# A nanobody against the helix and proline-rich loop of a PaaI thioesterase

This site on a PaaI family thioesterase from Eubacteriales asked one binder to do two kinds of chemistry. A helix offered charged and amide side chains that needed polar partners, while the proline-rich loop beside it offered nonpolar rings and bare backbone carbonyls. All structures were computed, as was every verdict on whether a mutation helped or hurt binding; nothing was measured.

Target: MKRLNPAHTNALLDMINQAPYFRLLSMEMRELGLGHACLEVDLDKKHHNPFGTVHGGVIASVIDTVTFWAIYGDLEEDSGFTSLDCTVNNLGAINKGRLIAKGKRIKTGRSVCIAEAKVEDESGRLLAFGTSKQMVVRGIQTIDHAIQSLGNPPLPPKFIFEAD

Starting nanobody: QVQLQESGGGLVQAGGSLRLSCAASGTDVELLSVGWYRQAPGKERELVAGIYRGDAIYYADSVKSRFTISRDNAKNTVYLQMNSLKPEDTAVYYCAAYMSKGSPRYYWGQGTQVTVSS

Residues are numbered sequentially along each chain, not by an antibody scheme. Each trial mutated the nanobody that was best at the time, called the parent.

## The interface rim and CDR1

Trial 1 made A56Y+Y106R. In CDR2, A56 had rested on target P6 and A7; in CDR3, Y106 had packed on target Q18, G151 and P153, hydrogen-bonding to the G151 backbone. The prediction was that the variant should bind far less tightly than the parent. It found no reliable pose. Crowding at 56 or a charge against the proline loop could each have been responsible.

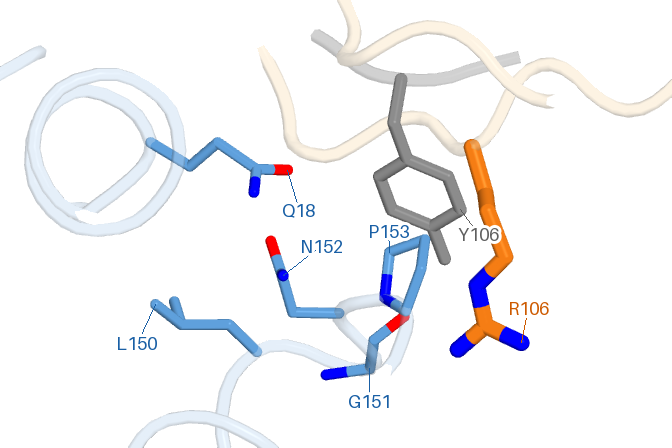
Y106R laid onto the parent's pose near target Q18, G151 and P153, with the old side chain gray, the new one orange and target residues blue. Dashes in these pictures mark polar contacts in a single prediction; the discussion ignores those that don't recur across predictions.

Trial 2 made V34M, at a CDR1 position with no lasting target contact. Predicted affinity turned out higher, and this became the parent. M34 also stayed off the target, but CDR3 shifted: A96 met target P153, and Y98 and the Y106 backbone reached target Q18. Binder R105 lost its salt bridge to target E28, but also its uncomfortable proximity to target R23. The benefit was presumably indirect, through the nanobody's own packing.

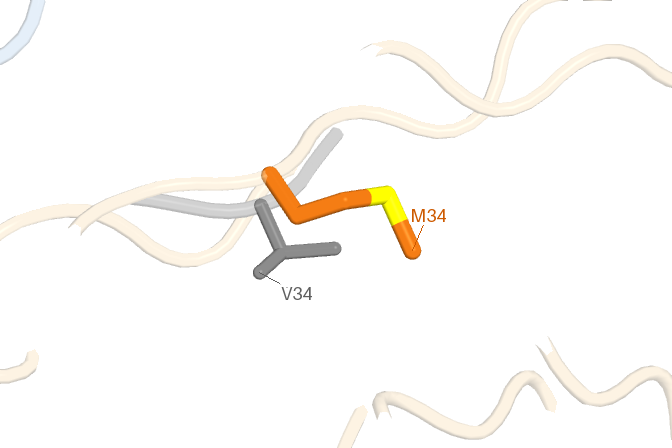
V34M, with no target residue close enough to be drawn.

## CDR2 and the start of the helix

Trial 3 made Y52K+Y58G. Y52 had lain against target A7, A11 and P156, and Y58 against target P156 and P157. The modelled interface became far weaker, with no credible placement. Aromatic rings stack well on prolines, so removing both probably stripped a nonpolar anchor, though their separate costs were unresolved.

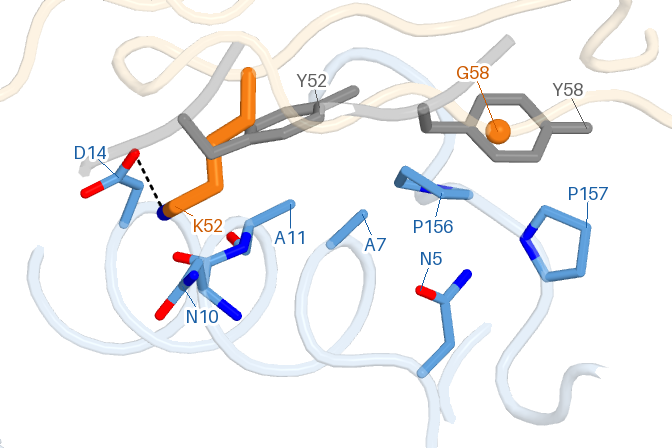
Y52K+Y58G near target A7, A11, P156 and P157.

Trial 4 made A56G+P104T. A56 had packed on target P6 and A7, while P104 only grazed target Q18 and R23. By the model's reckoning, this was a much weaker binder, with no dependable pose. So little contact hardly explained that; perhaps gaining a glycine and losing a proline loosened the loops.

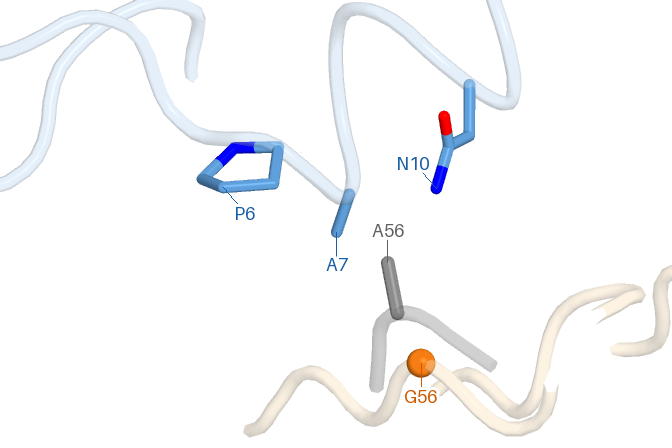
A56G beside target P6, A7 and N10.

Trial 5 made I57L+Y106T. I57 had just brushed target A7, while Y106 packed on target D14, N152 and P153 and bonded through its backbone to target Q18. Computed affinity was seemingly far below the parent's, and the complex could not be placed with confidence. Y106T gave up more contact, but I57L could not be excused.

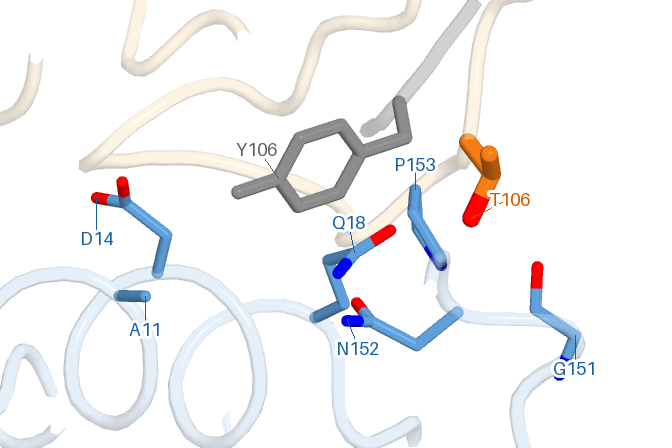
Y106T laid onto the parent's pose near target D14, Q18, N152 and P153.

## The polar face of the helix

Trial 6 made R105M+Y106S. R105 had only skimmed target Q18, and Y106 lay across target D14, N152 and P153. The nanobody appeared to bind less tightly in the model. M105 made no persistent contact, whereas S106 packed on target N152 and P153 and hydrogen-bonded to the G151 backbone. A small residue could evidently fit there, and the contacts did not show which mutation caused the decline.

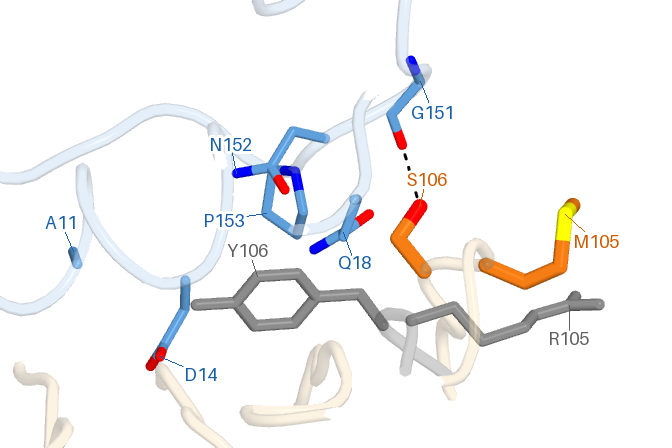
R105M+Y106S near target Q18, G151, N152 and P153.

Trial 7 made R53F+Y106R. R53 had formed a salt bridge with target D14, and both packed on and backbone-bonded to target N10; Y106 still covered target D14, N152 and P153. The variant was expected to bind far less tightly, and no convincing pose emerged. Phenylalanine cannot pair with a carboxylate, but Y106R had also been present in the first trial's collapse, so either was suspect.

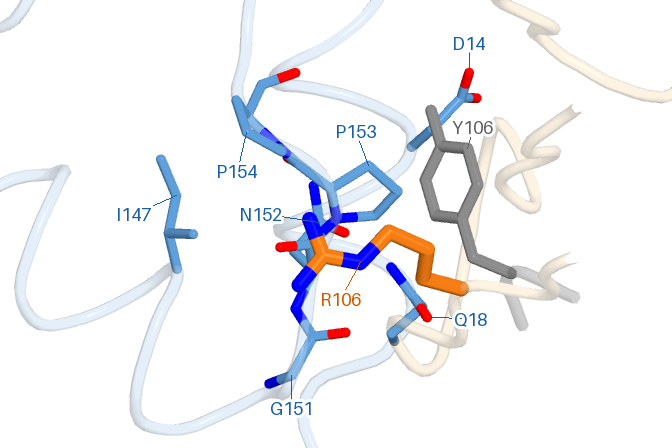
Y106R laid onto the parent's pose near target D14, Q18, N152 and P153.

Trial 8 made A56T+S103E. A56 had sat on target P6 and A7, and S103 had no steady partner. Predicted affinity rose, and both mutations were carried forward. T56 kept the packing and added a hydrogen bond to target N10, while E103 formed a salt bridge with target R23. Each supplied a plausible polar partner, but neither was tested alone.

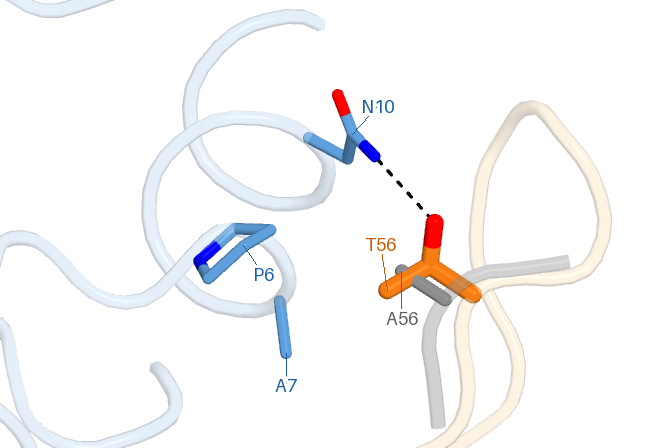
A56T beside target P6, A7 and N10.

## Along the proline-rich loop

Trial 9 made Y58E, replacing the ring that lay on target P156 and P157. Under this single mutation, the computed interface became much weaker and its geometry uncertain. A carboxylate wants water or a positive partner, and it was probably a poor substitute for a broad face against prolines.

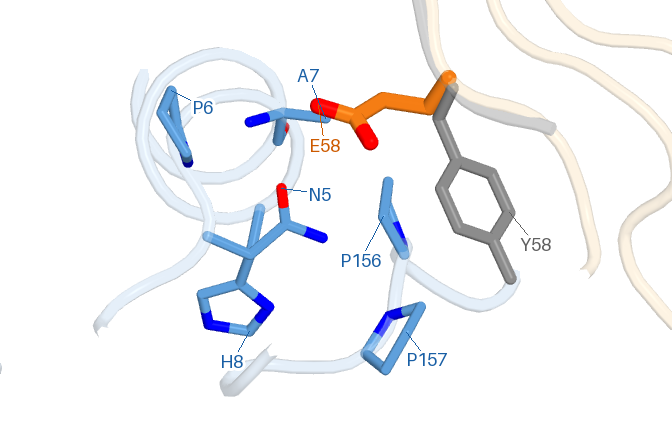
Y58E laid onto the parent's pose near target A7, P156 and P157.

Trial 10 made L31M+Y106A. L31 had no consistent target contact, while Y106 packed on target D14, Q18, N152 and P153. By the model's reckoning, the variant was a stronger binder, and it became the parent. A106 retained only target P153, and M31 lightly touched target D14. Binder S33 and R53 now packed on D14 too, and T56 on target N10, while some contact with the helix's start was lost. The nanobody seemed to have reseated itself.

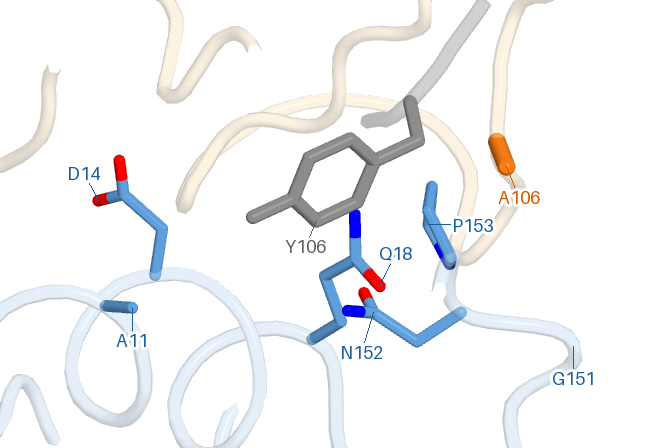
Y106A near target D14, Q18, N152 and P153.

Trial 11 made A106Y, restoring tyrosine where alanine had touched only target P153. Predicted affinity was lower than the parent's. Y106 reached target Q18, N152 and P153, yet binder S33 and R53 lost their packing on target D14, and T56 its packing on target N10. This isolated a benefit of alanine in this background: the larger ring probably made its own contacts at the expense of better ones elsewhere.

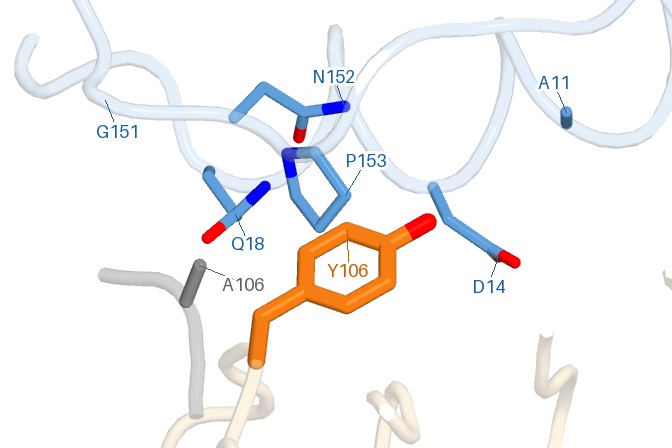
A106Y near target D14, Q18, N152 and P153.

## Where helix and loop meet

Trial 12 made Y98R. Y98 had spanned both elements, packing on target D14, M15, N152 and P153 and hydrogen-bonding to the A11 backbone. With arginine, the modelled nanobody appeared to bind far less tightly. R98 bonded to target N152 and the L150 backbone, but left the helix and P153. New hydrogen bonds apparently could not replace a ring filling the junction.

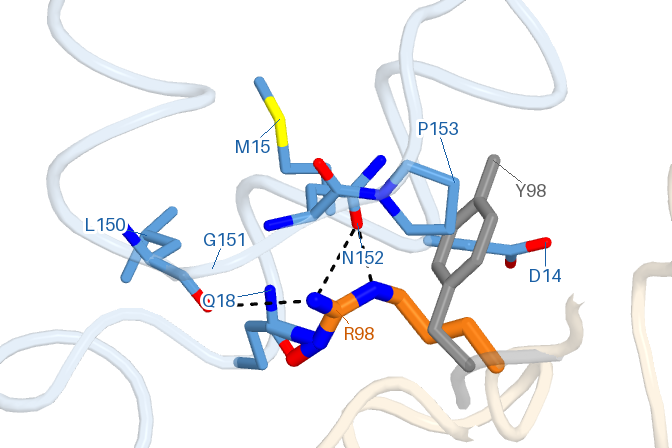
Y98R among target D14, M15, L150, N152 and P153.

Trial 13 made Y58R, where tyrosine had covered target A7, P156 and P157. The variant was predicted to bind much less tightly, and had no trustworthy pose. With both charges now rejected, and glycine unsuccessful in a pair, the likeliest requirement was the uncharged ring itself.

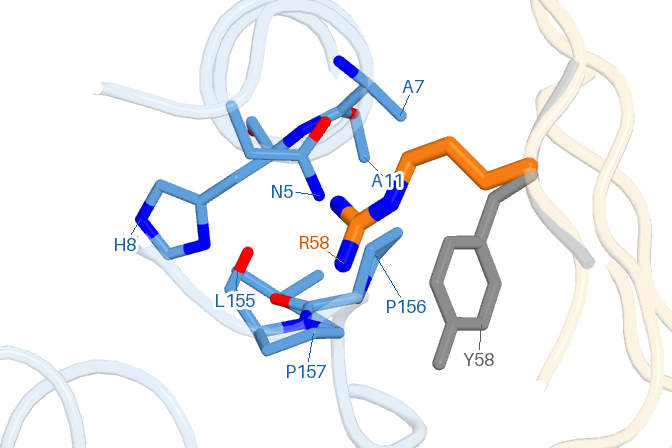
Y58R laid onto the parent's pose near target A7, P156 and P157.

Trial 14 made M99G+A106Y. The M99 backbone had hydrogen-bonded to target Q18, and A106 had rested on target P153. Computed affinity came out lower. G99 lost that bond, Y106 packed on target N152 and P153, and binder S33 and R53 again lost their packing on target D14. Since A106Y alone had caused a decline, any cost of glycine remained unclear.

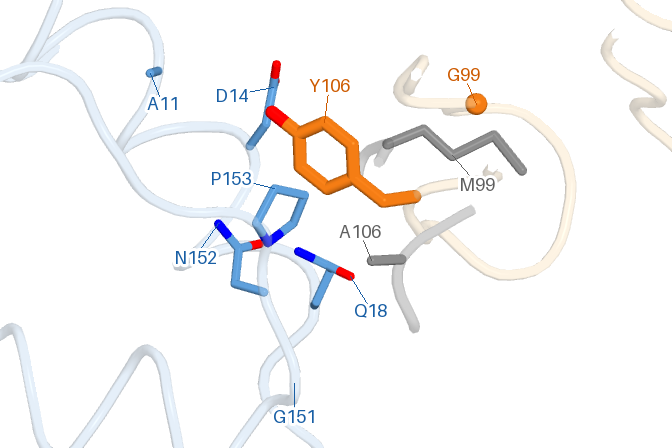
M99G+A106Y near target D14, Q18, N152 and P153.

Trial 15 made P104V+R105E. P104 had made glancing contact with target Q18 and L150, and the R105 backbone had bonded to Q18. The predicted interface became far weaker, with no secure pose. Side-chain contacts offered little explanation. Both variants lacking P104 had collapsed, suggesting that it shaped CDR3, though it was never changed alone.

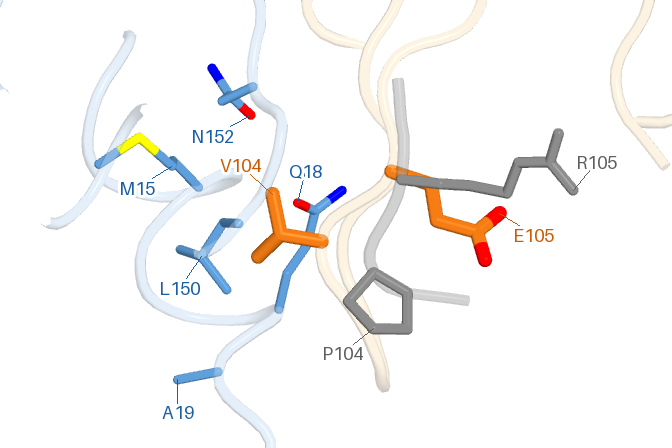
P104V+R105E laid onto the parent's pose near target Q18 and L150.

## What the site wanted

The best design came from trial 10 and carried L31M+V34M+A56T+S103E+Y106A. It was predicted to bind far better than the start, with a confidently modelled interface.

Final nanobody: QVQLQESGGGLVQAGGSLRLSCAASGTDVEMLSMGWYRQAPGKERELVAGIYRGDTIYYADSVKSRFTISRDNAKNTVYLQMNSLKPEDTAVYYCAAYMSKGEPRAYWGQGTQVTVSS

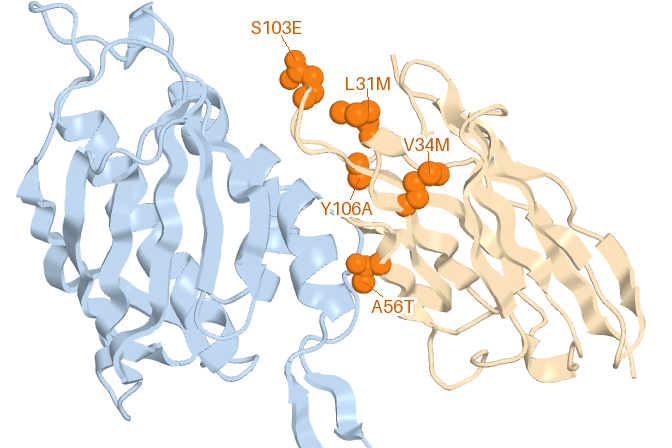
The final complex, with the target pale blue, the nanobody pale orange and side chains that differ from the start as orange spheres.

The predictions favored aromatic cover for the target's prolines: binder Y52 and Y58 at P156, and Y98 wedged between the helix and P153. Framework Y37, L47 and W108 completed that surface, though they were never varied.

On the helix, the favored design offered polar partners: binder S33, R53 and S100 for target D14, T56 for target N10, and CDR3 backbone for target Q18. R53 also paired with target E28, whereas the E103 salt bridge did not persist in the final model. Methionine was preferred to valine at 34, away from the target, and alanine to tyrosine at 106.

The clearest things to avoid were either charge at 58 and arginine at 98. On weaker evidence from paired mutations, the predictions also discouraged arginine at 106, tyrosine or glycine at 56, and replacing Y52, R53 or P104.